# Nanobody replacements against the thioesterase THEM4

The target was acyl-coenzyme A thioesterase THEM4 from Bacteria candidate phyla.

Target sequence: MNTDFLMDEWCFACGHKNEHGLQLNITETAEGVEAIIEPPTWTQGYNKIIHGGIIATILDEMAVWAAYKKGYKSVTAQLNMRIKKALQVDDQYTAKAKVVTVKHKLIQAKSEITNKTHEIMAFADVKLIRTD

Starting nanobody (VHH), numbered sequentially along the chain like the target: QVQLVESGGGLVQAGGSLRLSCAASGRTFSLYTMGWFRQAPGKERESVAAISLDGSSTHYADSVKGRFTISRDNSKNTVYLQMNSLKPEDTAVYYCAASDSFGAIRLSDFDYWGQGTQVTVSS

Computed backbone of the complex, before any changes:
Amino acid sequence: MNTDFLMDEWCFACGHKNEHGLQLNITETAEGVEAIIEPPTWTQGYNKIIHGGIIATILDEMAVWAAYKKGYKSVTAQLNMRIKKALQVDDQYTAKAKVVTVKHKLIQAKSEITNKTHEIMAFADVKLIRTD
Amino acid sequence: QVQLVESGGGLVQAGGSLRLSCAASGRTFSLYTMGWFRQAPGKERESVAAISLDGSSTHYADSVKGRFTISRDNSKNTVYLQMNSLKPEDTAVYYCAASDSFGAIRLSDFDYWGQGTQVTVSS
Repeated sequence: MNTDFLMDEWCFACGHKNEHGLQLNITETAEGVEAIIEPPTWTQGYNKIIHGGIIATILDEMAVWAAYKKGYKSVTAQLNMRIKKALQVDDQYTAKAKVVTVKHKLIQAKSEITNKTHEIMAFADVKLIRTD
Repeated sequence: QVQLVESGGGLVQAGGSLRLSCAASGRTFSLYTMGWFRQAPGKERESVAAISLDGSSTHYADSVKGRFTISRDNSKNTVYLQMNSLKPEDTAVYYCAASDSFGAIRLSDFDYWGQGTQVTVSS
């Protein structure tokens, strides 16, 4: 039995039909992908601070989309994340990701989130496995 | 995880040239943004130059533009700083630095540091 990993509109991170999701608008750039994010109150962990799991979800999804825009269907095998500064509810950030290397089924990607002054707030090294 | 070792510092007369090298070991070098920083006695450490993972993009402090060139050779795990038209104001300890962030430029973006190499420019 073959298992197909397909993107659809119910994805928690990018699905536009998922009213309980982040509904990221991810666009292609010259180097990879980006999304503008304004995390709403319901993504809060500590008081007015975005839950670390939400940050991880964004960093992971951005990396998968960077691979997808290069023509690779993939699943995440490893996410190695660091949060340098807390993200605030209702503030604006930019998420970005790019593919660094592709070796057979293994894709190395990087994702990161910056604030309006381009400070690095969080980043991840992501290992993706091609499913195509 | 990545270890950085600078070399090529020394004493040089104003107007002269010097090439710094920084050898990296440990994690895969091509996964790091690299930078050169410097600190003169009694001053804060400041950015000199930064270079992207594949070398396609560079950034320079205004005080060194046109005189300094950052480059990298990923096959040799080495980043370089070519310093031309040196001035006494360039006297400092020069540090090689690395970042996991592909957008890194400013001092706070870099987490891995070498021991530094002294550059002294005499008039």

Every structure and binding outcome described here came from computation, and nothing was measured.

## F102→G

Replacing F102 in the nanobody's CDR3 with glycine reduced predicted binding relative to the starting design, which served as the parent. Neither sequence could be placed reliably on the target, so contacts could not explain the difference. Glycine removes the aromatic side chain and loosens the backbone, and either effect may have contributed. The parent was kept.

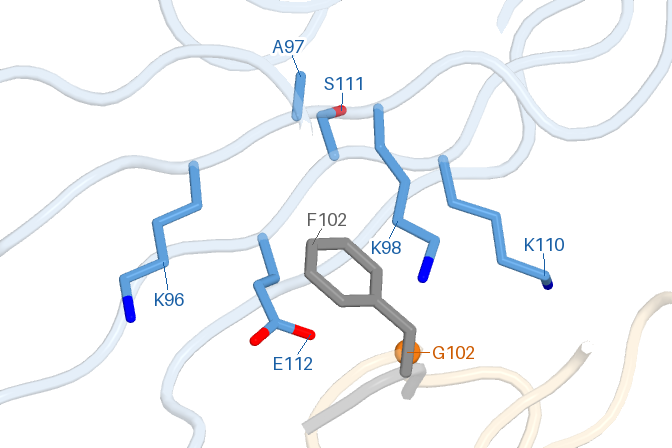
F102→G near target K96, A97, K98, K110, S111 and E112, with the old side chain in gray, the new one in orange and target residues in blue. Each close-up shows one of several predicted models, with close polar atoms joined by dashes; the text follows the consensus of the predictions, so the two can differ.

## L31→I

With L31→I in CDR1, predicted binding was essentially unchanged. This replacement preserved size and hydrophobicity while moving the side chain's branch closer to the backbone. The mutant's binding mode was as uncertain as the parent's, leaving no contacts to compare, and the parent retained L31.

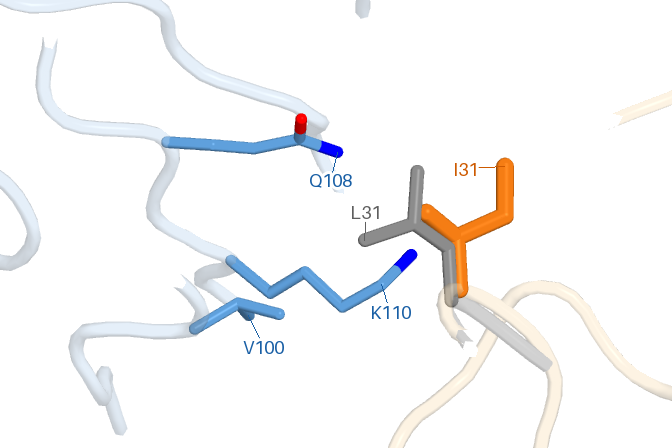
L31→I, shown with target V100, Q108 and K110.

## S101→A

The CDR3 replacement S101→A improved predicted binding. Whereas the parent had no dependable placement, the mutant settled on the target with A101 against target I120 and F123. Both are hydrophobic, so a small methyl group probably suited them better than serine's hydroxyl, which is costly to bury without a hydrogen-bond partner. This mutant became the parent.

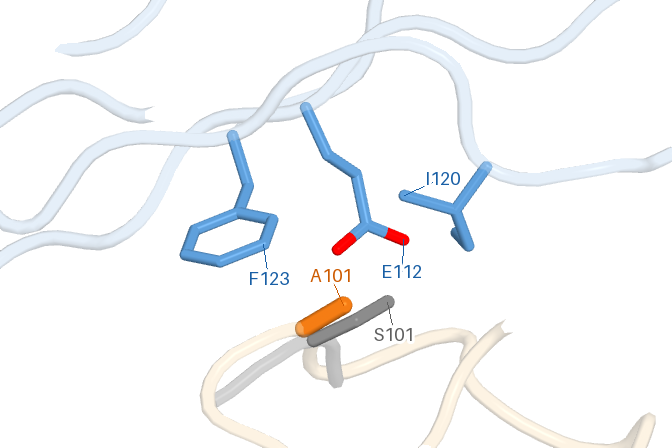
S101→A beside target E112, I120 and F123.

## F102→L

Predicted binding was sharply reduced by F102→L in CDR3. In the parent, F102 lay across the target's strand residues K96, A97, K98, K110, S111 and E112, and its backbone hydrogen-bonded to E112. The leucine mutant had no reliable binding mode. Lysine and glutamate carry nonpolar carbons beneath their charged tips, and a broad ring may have covered these in a way leucine could not. F102 stayed.

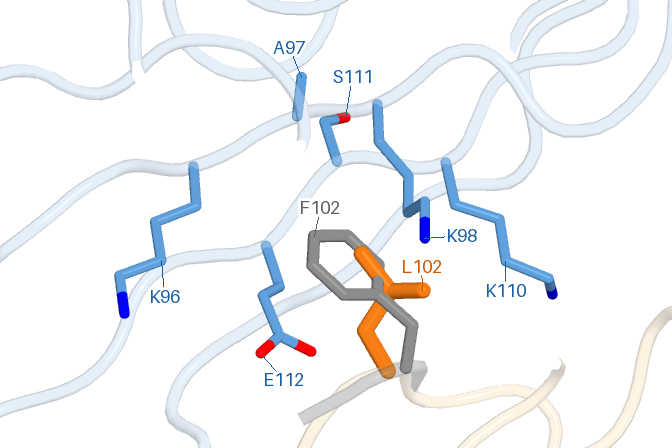
F102→L amid target K96, A97, K98, K110, S111 and E112.

## R106→H

The modelled interface improved with R106→H in CDR3. The arginine had hydrogen-bonded to the backbone of target T117 and rested against E119, while the histidine lay against target H118 in the same loop. A compact ring may have fitted this loop better than a long, flexible side chain, although the contacts alone did not show why the exchange was favorable. H106 joined A101 in the new parent.

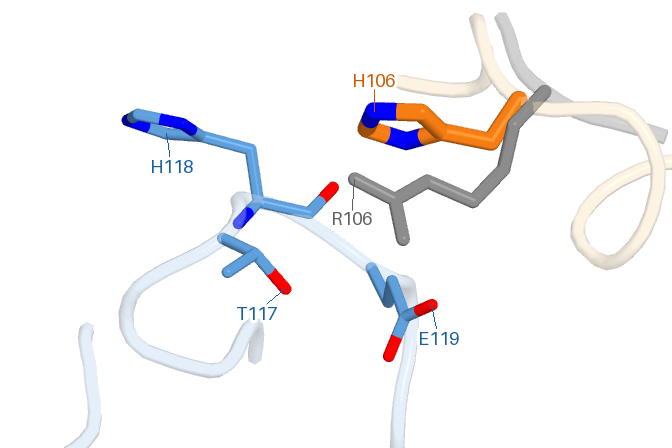
R106→H at the target loop containing T117, H118 and E119.

## S108→D

Introducing S108→D into CDR3 reduced predicted binding. The aspartate preserved serine's backbone hydrogen bond to target K84 and gained a salt bridge with target K85. However, it also put a negative charge near target E119, and the nanobody's H106 lost its packing against target H118. Repulsion and the disturbed loop contact plausibly outweighed the salt bridge. The replacement was dropped.

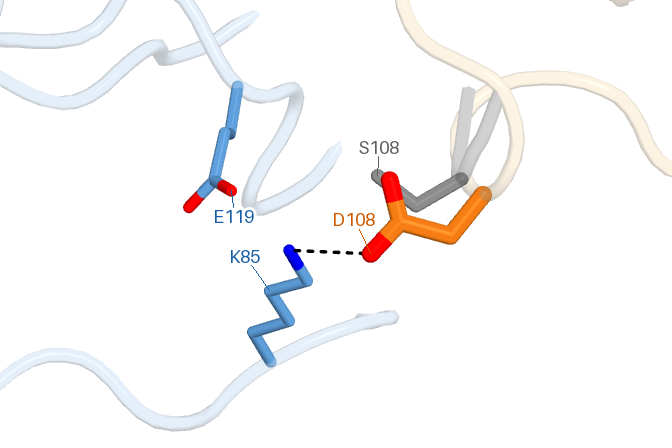
S108→D with target K85 and E119.

## F110→L

F110→L, also in CDR3, made the modelled interface deteriorate severely. Both phenylalanine and leucine only grazed target K84, so direct contacts did not account for the loss. The ring may instead have supported the shape of CDR3 from within the nanobody. The parent kept F110.

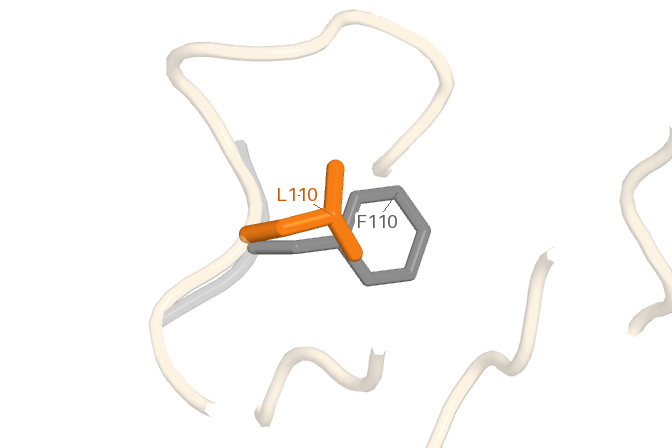
F110→L, with no target residue near enough to be drawn.

## D100→Y

For the CDR3 mutant D100→Y, predicted binding was reduced. Like the aspartate, tyrosine packed against target F123 and made a backbone hydrogen bond to target K110. It also removed the like-charge pairing with target D125, which on its own should have helped. One possible explanation is that an acidic group was useful in a site that also held target R82 and K110; another is that the ring was too bulky. D100 was retained.

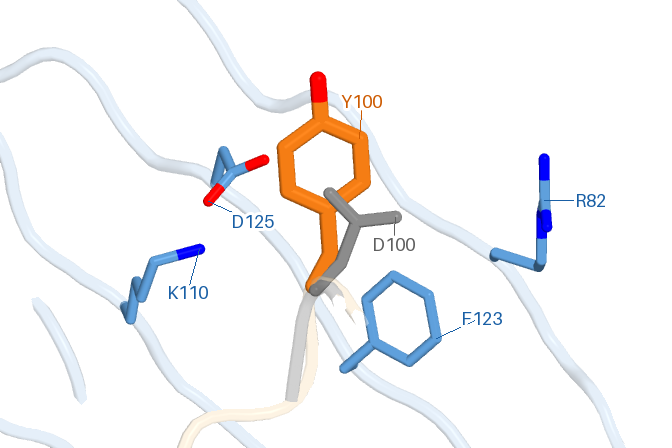
D100→Y among target R82, K110, F123 and D125.

## F102→I

The modelled interface deteriorated greatly when F102 in CDR3 was replaced with isoleucine. I102 kept the backbone hydrogen bond to target E112 and still touched K98, K110 and E112, but it no longer reached K96, A97 or S111. The nanobody's H106 also came away from target H118. As with leucine, hydrophobicity without the ring's breadth appeared insufficient, and the mutant was set aside.

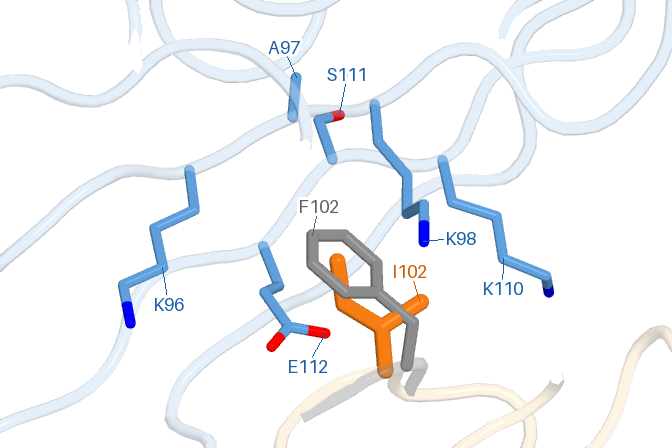
F102→I against target K96, A97, K98, K110, S111 and E112.

## D109→N

D109→N in CDR3 strongly reduced predicted binding. The parent's D109 had packed against target I120 and hydrogen-bonded to its backbone, while its own backbone bonded to target K84. The mutant could not be positioned with any certainty. Asparagine is nearly the same size as aspartate but is neutral and swaps an acceptor oxygen for a donor group, which suggested that the carboxylate itself mattered. The parent stayed as it was.

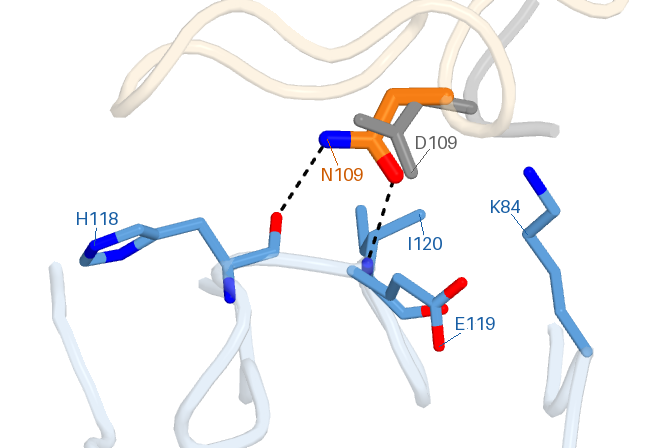
D109→N near target K84, H118, E119 and I120.

## F102→V

With valine in place of F102 in CDR3, predicted binding was again greatly reduced. V102 held the backbone hydrogen bond to target E112, but its packing shrank to target K98 and K110. In CDR1, the nanobody's L31 also lost its packing against target K110. The short side chain probably left too much of the strand surface uncovered and let neighboring contacts shift. It was not carried forward.

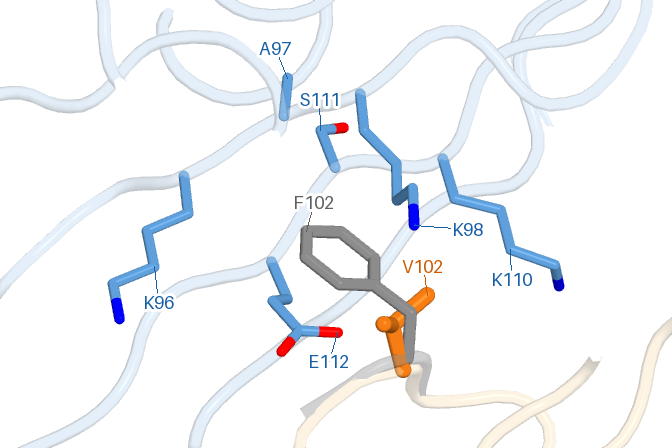
F102→V, shown with target K96, A97, K98, K110, S111 and E112.

## D109→L

The CDR3 replacement D109→L caused a large deterioration of the modelled interface. The parent's bonds to target K84 and I120 gave way to a model with no trustworthy placement. Leucine might seem a good neighbor for the hydrophobic I120, but its side chain cannot hydrogen-bond to that residue's backbone. Together with the asparagine mutant, this pointed to a need for a charged acceptor, and D109 remained.

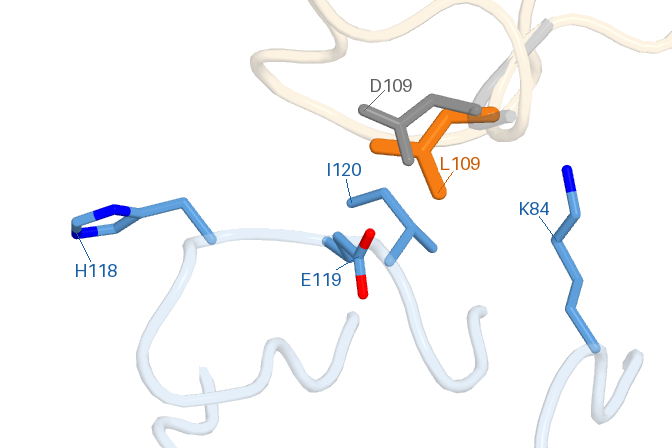
D109→L laid onto the parent's pose, with target K84, H118, E119 and I120.

## L31→Y

Predicted binding was about the same after L31→Y in CDR1. Leucine had packed against target V100 and K110. Tyrosine kept the V100 contact and the backbone hydrogen bond to K110, but traded the K110 packing for contact with target T101 and Q108, including a hydrogen bond to Q108. The gains and the loss seemed to cancel, and the parent continued with L31.

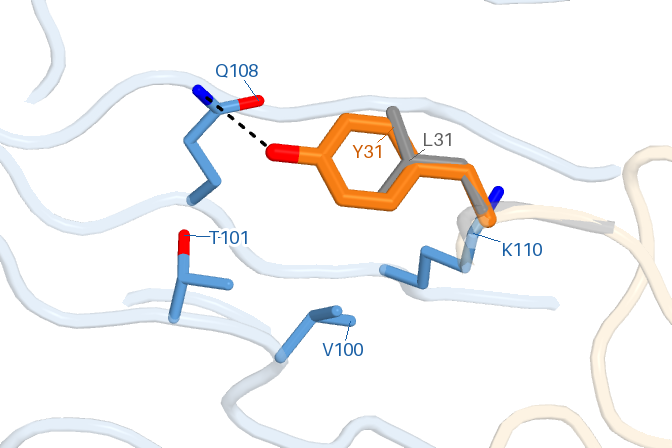
L31→Y beside target V100, T101, Q108 and K110.

## F102→Q

Glutamine in place of F102 in CDR3 reduced predicted binding substantially. The parent's ring had spanned target K96 to K98 and K110 to E112, whereas the mutant found no convincing binding mode. Although glutamine can hydrogen-bond to lysine and glutamate, this patch apparently called for a broad nonpolar face more than a polar partner. The parent kept its phenylalanine.

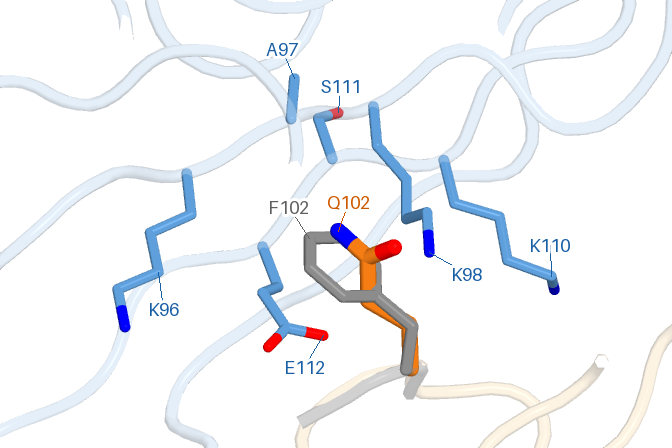
F102→Q among target K96, A97, K98, K110, S111 and E112.

## D100→E

Lengthening the CDR3 side chain through D100→E improved predicted binding. Glutamate kept the packing on target F123 and the backbone hydrogen bond to target K110, and it added a salt bridge with target R82. It remained near the like charge of target D125, and the nanobody's D109 lost its backbone hydrogen bond to target K84. The extra methylene probably brought the carboxylate within reach of R82, a pairing that neither aspartate nor tyrosine had made. This mutant became the parent.

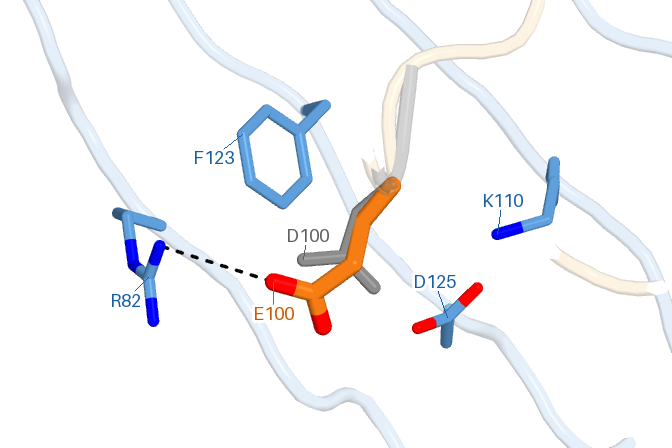
D100→E with target R82, K110, F123 and D125.

## M34→I

M34→I in CDR1 left predicted binding effectively unchanged. Neither methionine nor isoleucine made a persistent contact with the target. This position usually points into the nanobody's core, where another hydrophobic residue of similar size could presumably be accommodated. M34 was kept.

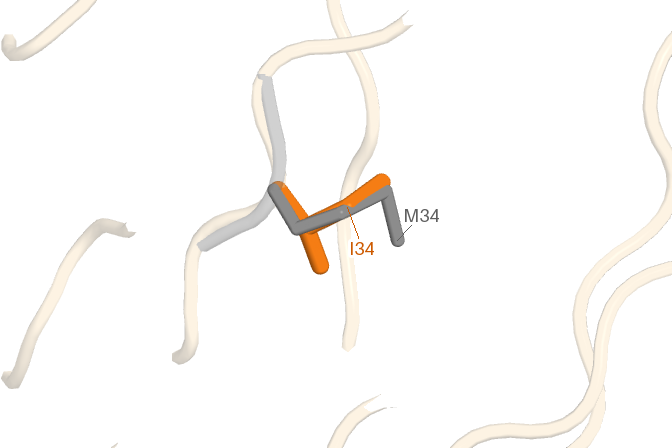
M34→I, with no target residue close enough to appear.

## A101→L

The modelled interface deteriorated sharply with A101→L in CDR3. Alanine had sat against target I120 and F123, but the leucine mutant lacked a credible placement. Since alanine had also outperformed serine, the site seemed to want a nonpolar group and to have room for only a small one. The parent retained A101.

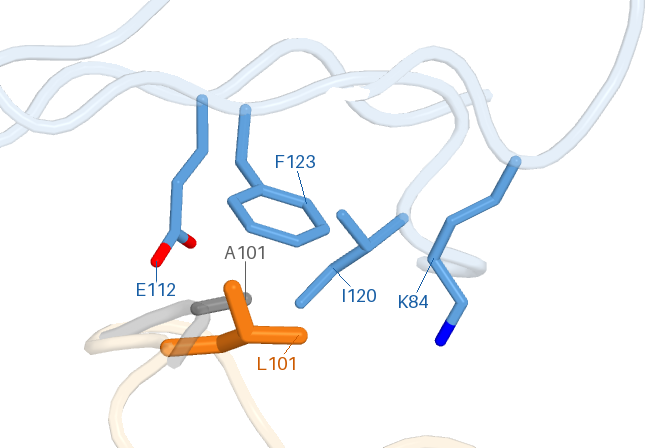
A101→L near target K84, E112, I120 and F123.

## The resulting design

The best design combined S101→A, R106→H and D100→E, all in CDR3. Its predicted binding was greatly improved over the start, although confidence in the modelled interface was only moderate.

Final sequence: QVQLVESGGGLVQAGGSLRLSCAASGRTFSLYTMGWFRQAPGKERESVAAISLDGSSTHYADSVKGRFTISRDNSKNTVYLQMNSLKPEDTAVYYCAASEAFGAIHLSDFDYWGQGTQVTVSS

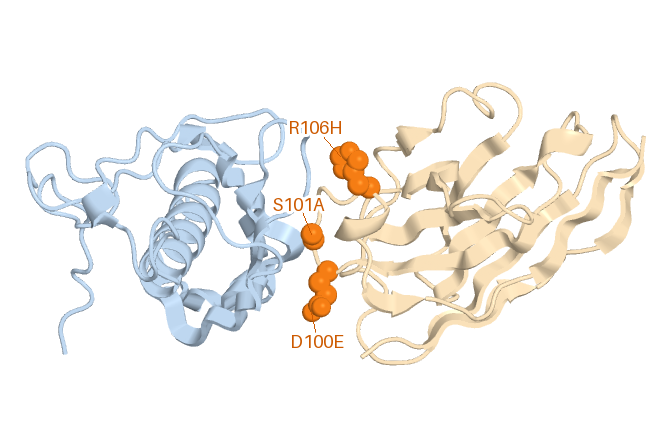
The whole final complex, with the target in pale blue, the nanobody in pale orange and the side chains that differ from the start as orange spheres.

## What the predictions favored for this target

The predictions favored an interface carried mainly by CDR3. Its anchor was the aromatic ring of F102, spread over the target's strand residues K96 to K98 and K110 to E112, with the backbones of F102 and G103 hydrogen-bonded to target E112. Beside it, position 101 needed a small nonpolar side chain against target I120 and F123, and position 100 did best with an acid long enough to reach target R82.

Along the target's loops, histidine was preferred to arginine at nanobody position 106. In the final model it packed against target H118 and E119 and hydrogen-bonded to the T117 backbone. The neutral S108 bonded to target K84 and K85, and the carboxylate of D109 to the backbone of target I120. The nanobody's D111 formed salt bridges with target R82 and K84, and L53 in CDR2 joined L31 on target V100 and K110, but neither D111 nor L53 was varied. Position 31 tolerated isoleucine or tyrosine, and position 34 isoleucine, without predicted gain.

The changes to avoid in the nanobody were smaller or polar side chains at 102, bulk at 101, tyrosine at 100, loss of the charge at 109, and an acid at 108 near target E119. The predictions also favored keeping F110, even though it made almost no contact with the target.